Designing a Minibinder for MraZ

How can a small protein hold a surface where oily side chains lie right beside charged ones? It must cover the former without burying the latter unpaired. That is the problem posed by this site on the transcriptional regulator MraZ from Alphaproteobacteria. All structures and binding outcomes here are computed judgments of a modelled interface, not measurements.

The target sequence: MALFLSTFLNKIDKKGRVSVPATFRSALSNQHFQGIVLYPSLKHPSIEGSGMDRFEKIADGIDDLNPFSEVHDDFTKAIFGQAYQLQFDRDGRIIIPDSLLLHANIKEQMVFVGQGRTFQIWEPLKLKELEIDVLKRVRDKHTSLKIKISDFKDE

The starting binder, of 88 residues: SDEELAEMLRGILERLFGDEFEPIDDELLAAFISSMPEDVREVLRRQLSGEFPDESGEGFSPEQAELIREIAYLRFARNFLEWLIARQ

Predicted complex (target, then binder):
């Protein structure tokens, strides 16, 4: 089972290649396909990524949906129609298709973000904005978290 | 070291949530740090310290280095809090 952890900034080189983090490639070493599957995020200006084994499980989950539902159609179009299987070159690099770079507003640099069993690719400033927003939401819930850490609630 | 990461995390949480944030148990911080693979912990320590594993062979500008440090800083705090909430 591949685990993608931590955060890495990488640049697109002059040939349009970008290094996939060594820890991400190491997490995939037991997988048959030595590469990643990328597709556009449904929710954010970002790219979703995984190994092939995990992508197959995602595909199985979509197959379990009602095939006539609007949700099934949306996932089918966004994921199966726009997914790319990208094999690592000998240096551990890939070429990300322009459609994905455009979706994420990536020009010269990107951040690989581990999410456990999947990862994401972001434009760095967009990611920083998201992380600040997430922490604001956690801070707004500070009272209930503080209650669980302290002996008594009185806030 | 794992103790360095725990100290950094405590400092991050105190800075983000201020003086009214109750101290987090050292054992809880240690448990979270131990839940990460060693190679991931090493990368994180370097990013938070301003030392970067440059896998591309191209150096990072001071501005890029600071951006990665800031993102790593925010994500370290977020990942801990989500891990803590998930244990509830």
């Amino acid at each position: 089972m591949a685990l993608f952890l931590s955060t890495f900034l990488n640049k697109i080189d002059k040939k349009g290649r970008v290094s996939v983090p060594a820890t991400f490639r190491s997490a995939l070493s037991n997988q048959h396909f030595q590469g990643i599957v990328l597709y556009p995020s449904l929710k954010h200006p970002s790219i979703e990524g995984s190994g092939m084994d995990r992508f197959e499980k995602i595909a199985d989950g979509i197959d379990d949906l009602n095939p006539f539902s609007e949700v099934h159609d949306d996932f089918t179009k966004a994921i199966f129609g726009q997914a790319y299987q990208l094999q690592f070159d000998r240096d551990g690099r890939i070429i990300i298709p322009d459609s994905l770079l455009l979706h994420a507003n990536i020009k010269e640099q990107m951040v690989f973000v581990g999410q456990g069993r999947t990862f994401q690719i972001w434009e760095p400033l967009k990611l920083k904005e998201l992380e600040i927003d997430v922490l604001k939401r956690v801070r707004d819930k500070h009272t209930s978290l503080k209650i669980k850490i302290s002996d008594f609630k009185d806030e | 070291s794992d103790e360095e990461l725990a100290e950094m995390l405590r400092g991050i949480l105190e800075r983000l949530f201020g003086d009214e944030f109750e101290p987090i148990d050292d054992e809880l911080l240690a448990a979270f740090i131990s839940s990460m693979p060693e190679d991931v912990r090493e990368v994180l320590r370097r990013q938070l310290s301003g030392e970067f594993p440059d896998e591309s062979g191209e150096g990072f500008s001071p501005e890029q280095a600071e951006l990665i440090r800031e993102i790593a800083y925010l994500r370290f705090a977020r990942n801990f809090l989500e891990w803590l909430i998930a244990r509830q």

The binder's fourth helix lies along a helical stretch of the target, while its other helices and loops reach neighbouring surfaces. Each mutant is built on, and compared with, the best design so far, called the template.

What does E22Q/L74F do? The binder's loop residue E22 rests against target K146, and L74, in helix 4, against target E131, I132 and L135. Result: predicted binding is reduced, and the model cannot place the binder with confidence. The ring may crowd the helices, or the lost charge may matter; the pair cannot tell us which.

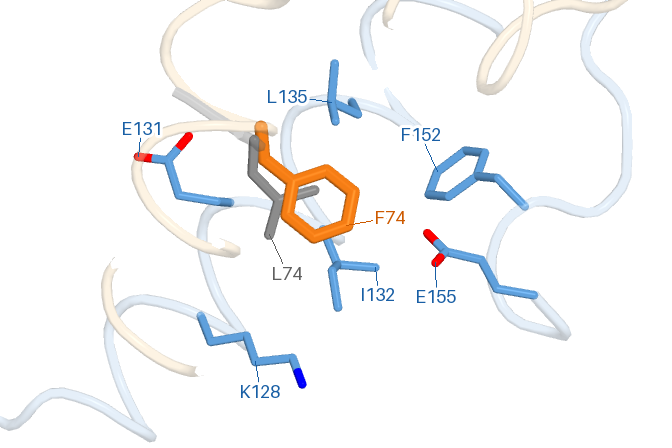
L74F, with the old side chain in gray, the new one in orange and target residues, including E131, I132 and L135, in blue. In every panel, a dashed line is a polar contact in that particular model; the text follows the consensus of the predictions, so the two can differ.

Can a loop trade a ring for an acid? F60D replaces the binder's phenylalanine beside target L9. Result: predicted binding is unchanged. D60 finds no lasting partner, and binder G59 loses its hydrogen bond to target K11, so the ring seems to contribute little.

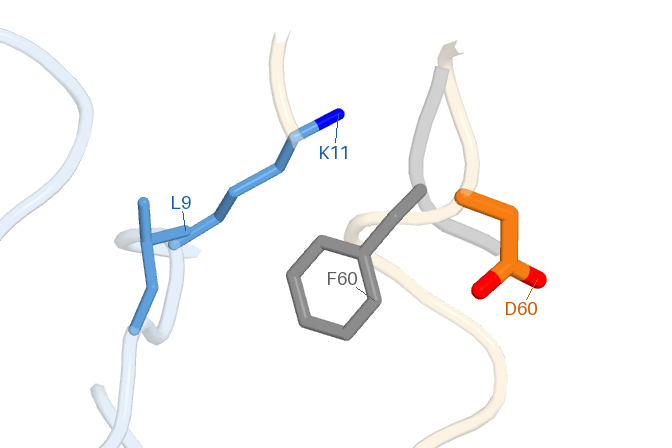
F60D beside target L9 and K11.

How about L67F/I68K, in helix 4? Binder L67 touches target P124 and L125, and I68 touches target L9. Result: this is expected to be a weaker binder. F67 reaches a broader hydrophobic patch and K68 hydrogen-bonds to the backbone of target T7, but the binder shifts, giving up contacts from V40, Q47 and E55. Added bulk or a partly buried charge could be responsible.

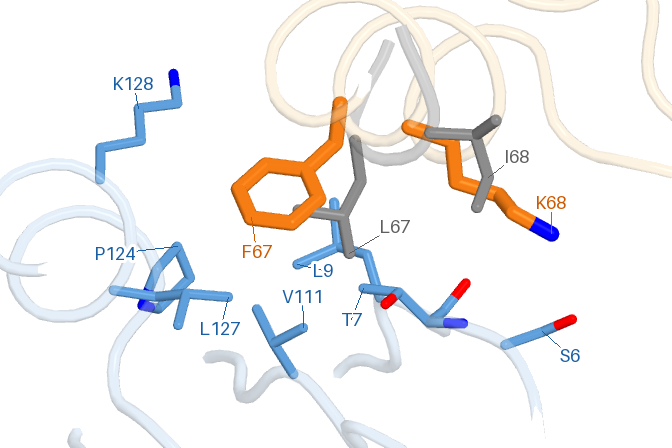
L67F/I68K near target T7, L9, V111 and P124, with the old binder superimposed on the new pose.

What if the binder's loop residue F21, which lies against target H142, shrinks through F21N? Result: the mutation is predicted to be tolerated. N21 only grazes target K146, suggesting that this template can do without the ring.

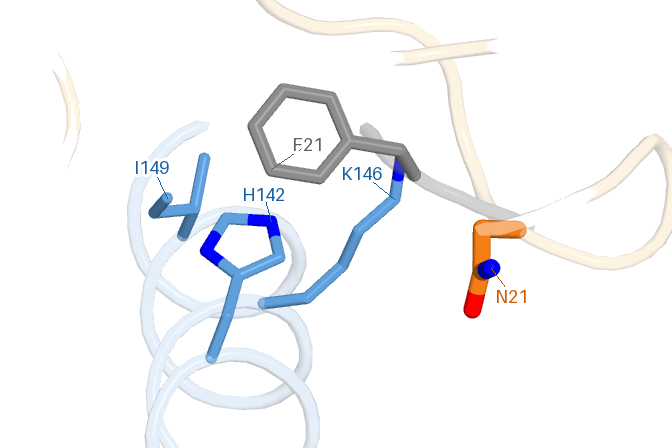
F21N with target H142, K146 and I149.

What follows from L16V/Q88Y? Binder L16, in helix 1, brushes target L135, and the terminal Q88 touches target K148. Result: the mutant is level with the template by the score. V16 and Y88 only skim target L135 and L145, respectively, and gains elsewhere come with losses. Both positions look peripheral.

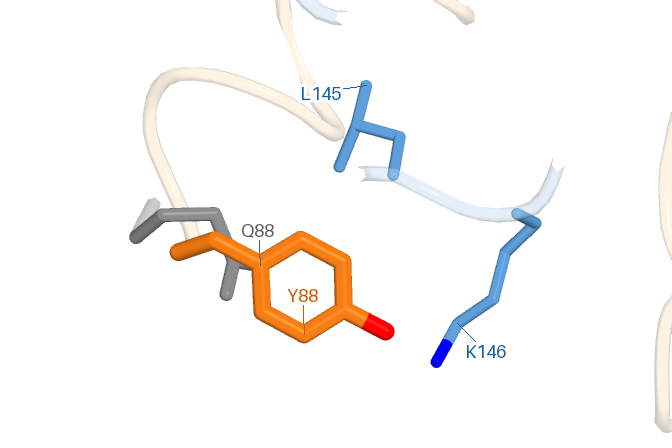
Q88Y near target L145 and K146, with the old binder overlaid on the new pose.

Does I68V, which removes one carbon from the binder's contact with target L9, matter? Result: predicted affinity holds steady. Valine still reaches that leucine, probably preserving the same nonpolar fit.

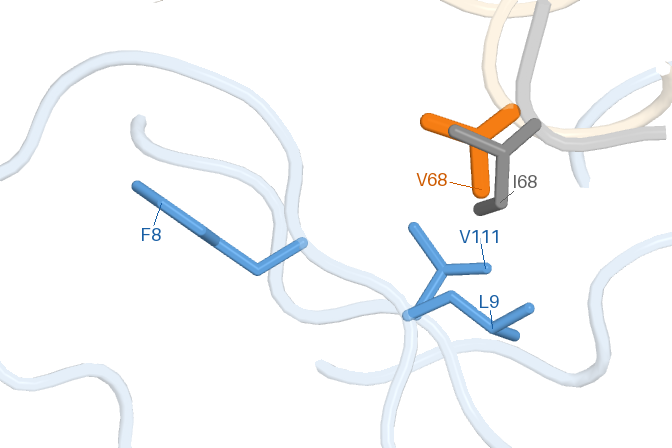
I68V beside target F8, L9 and V111.

What about F17Y/E58W? Binder F17, in helix 1, leans on target R139, while loop residue E58 lightly touches target K11 and D13. Result: predicted binding is unchanged. Y17 moves to target K146 and I147, and W58 lies against target K11. Contacts are rearranged without evident benefit.

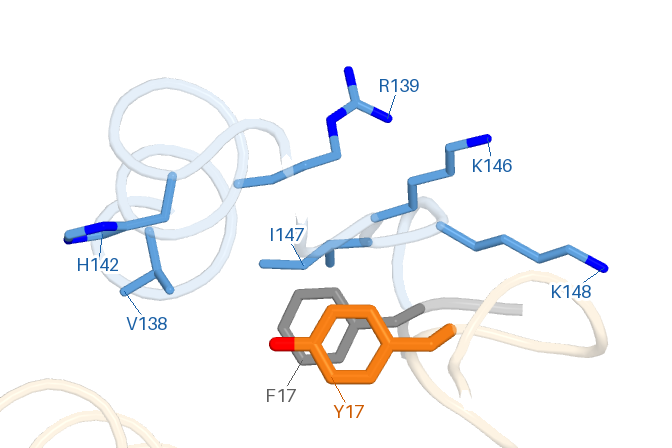
F17Y with target R139, H142, K146 and I147.

How does V40L fare, lengthening the binder's helix 3 residue that meets target L5? Result: it is predicted to be tolerated. L40 merely brushes target L3, L5 and S6, apparently finding no pocket to fill.

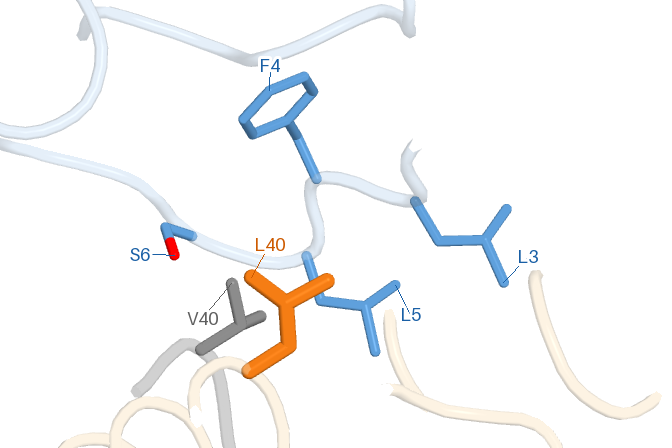
V40L near target L3, L5 and S6.

What does L74E do where the binder's leucine meets target E131, I132 and L135? Result: predicted affinity falls sharply, and no reliable pose emerges. The likely reason is that a carboxylate beside two hydrophobic residues and another acid suffers both burial and repulsion.

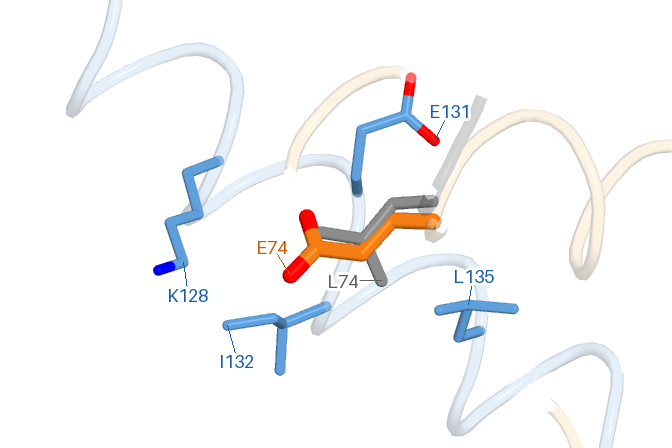
L74E among target K128, E131, I132 and L135.

Suppose F17L swaps the binder's ring against target R139 for a branched aliphatic chain. What then? Result: this is expected to be a much stronger binder, and it becomes the template. L17 contacts target L135 and R139, and its backbone hydrogen-bonds to that arginine. Binder P53 and I85 gain contacts with target F8 and L145, respectively, though binder L74 leaves target L135. Leucine plausibly lets helix 1 settle better than a rigid ring does.

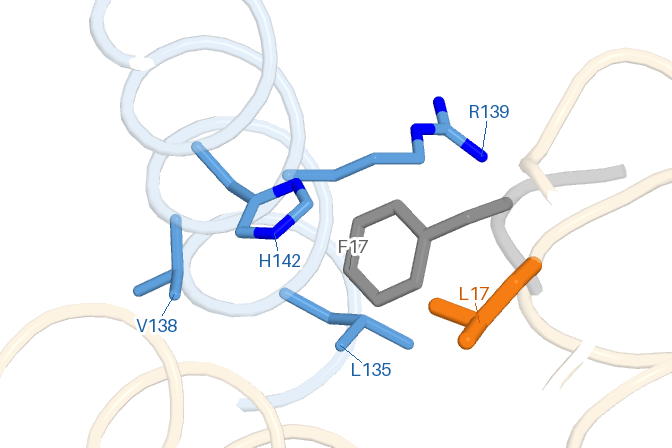
F17L with target L135, V138, R139 and H142.

Does D39E register, at a position in the binder's helix 3 with no persistent target contact? Result: predicted binding is unchanged. The longer acid has no steady partner either.

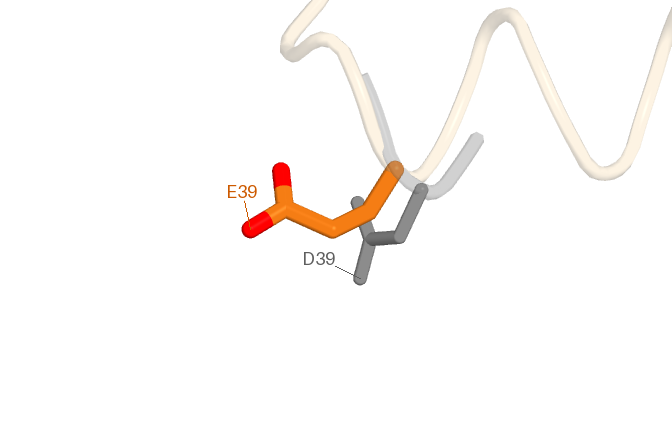
D39E, with no target residue near enough to be drawn.

What of A77V/E82M, in helix 4? Binder A77 touches target L135, and E82 touches target V138. Result: the pair is inferior by the score. Both new residues keep the same partners, so the contacts offer no explanation, and neither mutation can be blamed alone.

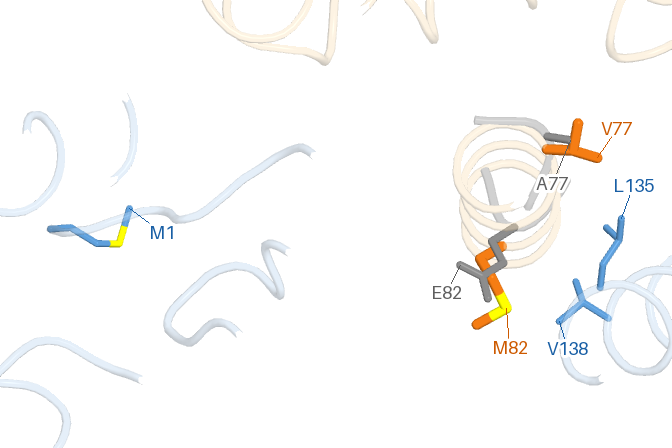
A77V/E82M near target L135 and V138.

What happens with F60H, which makes the binder's ring against target L9 a polar one? Result: predicted binding is improved, and this becomes the template. H60 hydrogen-bonds to the backbone of target L9, while binder Q47 switches its hydrogen bond from the target's T7 backbone to S6. Histidine may satisfy an exposed strand backbone as neither phenylalanine nor aspartate does.

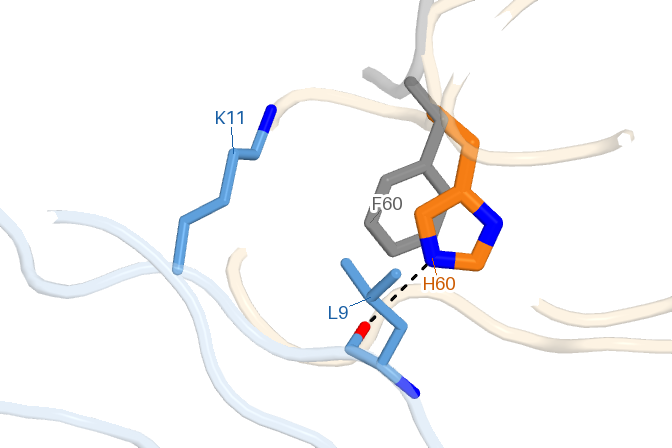
F60H beside target L9 and K11.

How does F21Y/Q64E compare? Binder F21 rests on target H142; Q64, in helix 4, touches target L9 and hydrogen-bonds to target Q109. Result: the pair is predicted to be severely damaging. E64 keeps that hydrogen bond and gains a salt bridge to target K11, but the binder shifts, Y21 has no stable contact, and binder E22 loses its salt bridge to target K146.

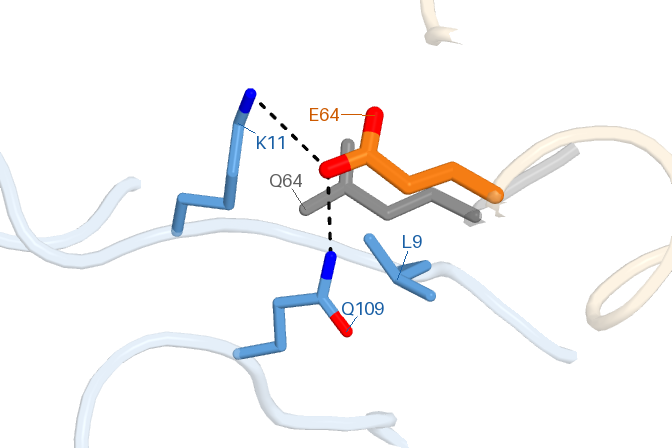
Q64E with target L9, K11 and Q109.

And F21Y alone, adding just a hydroxyl to the binder's ring at target H142? Result: predicted affinity again falls steeply. Y21 disengages, and both the E22 salt bridge and the binder's L17 hydrogen bond to target R139 disappear. This mutation suffices for a large loss, leaving Q64E's own effect unknown. Since asparagine is tolerated on the earlier template, the trouble may be fitting an extended ring here, rather than polarity itself.

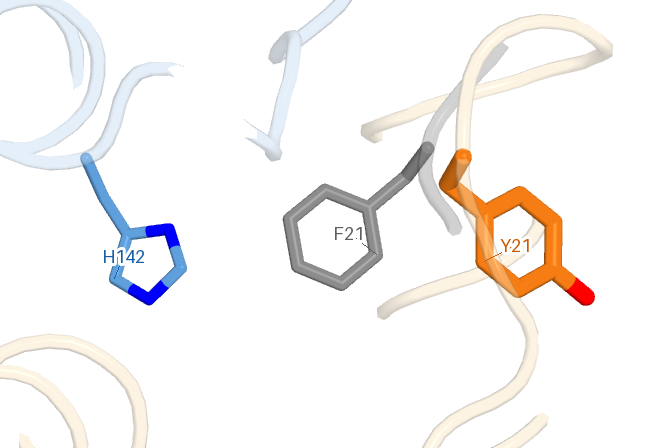
F21Y beside target H142.

What comes of E58D/L81I? Binder E58 now forms a salt bridge with target K11, and L81, in helix 4, touches target V138 and R139. Result: the mutant is superior by the score and is carried forward. D58 has no regular partner, but binder S56 gains a hydrogen bond to the backbone of target K11. I81 contacts target V138 and H142, while binder F21 reaches target R139 and binder E22 reaches target H142. Better packing around that histidine is plausible, though neither mutation can claim the credit alone.

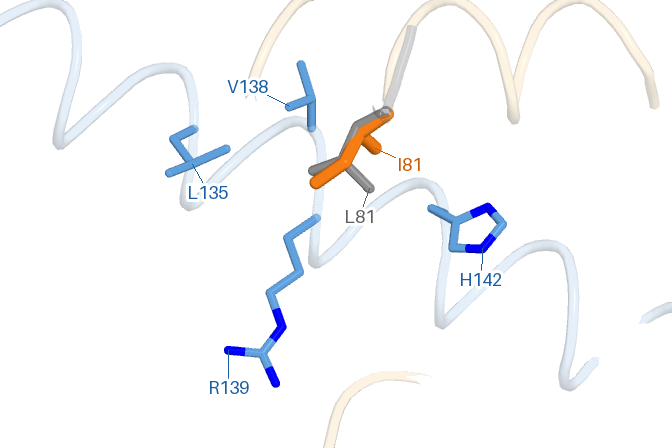
L81I with target L135, V138, R139 and H142.

The best design therefore carries F17L/E58D/F60H/L81I. It is expected to be a far stronger binder than the start, and its interface is modelled with confidence.

The final sequence: SDEELAEMLRGILERLLGDEFEPIDDELLAAFISSMPEDVREVLRRQLSGEFPDESGDGHSPEQAELIREIAYLRFARNFIEWLIARQ

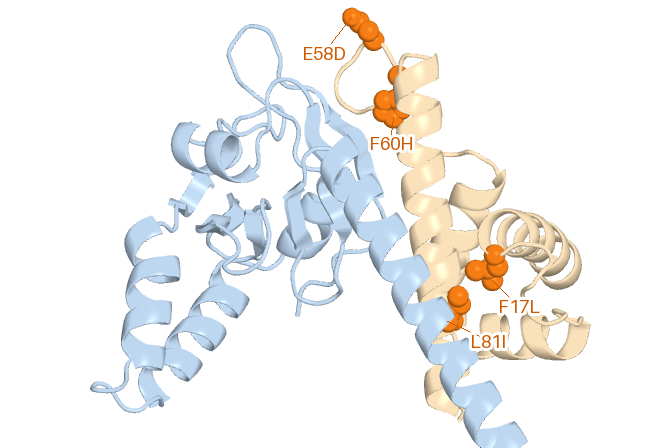
The final complex, with the target in pale blue, the binder in pale orange and the side chains that differ from the start as orange spheres.

So what does MraZ want? The predictions favor a hydrophobic face on binder helix 4: L67, I71 and L74 against the target surface from P124 to I132, then I81 and I85 near target V138 and H142, with isoleucine or valine at binder position 68 covering target L9. Alongside, the model pairs binder E70 with target K128, and binder R75 and R78 with target E131, though these charges go untested. The clearest predicted gains come from the binder's leucine at 17, beside target L135 and R139, and histidine at 60, bonding to the target's L9 backbone.

The predictions argue against glutamate at binder position 74 and tyrosine at 21, and against the pairs E22Q/L74F, L67F/I68K and A77V/E82M. They favor side chains that fit while preserving the contacts around them, since a new salt bridge or broader patch can accompany a poorer predicted interface overall.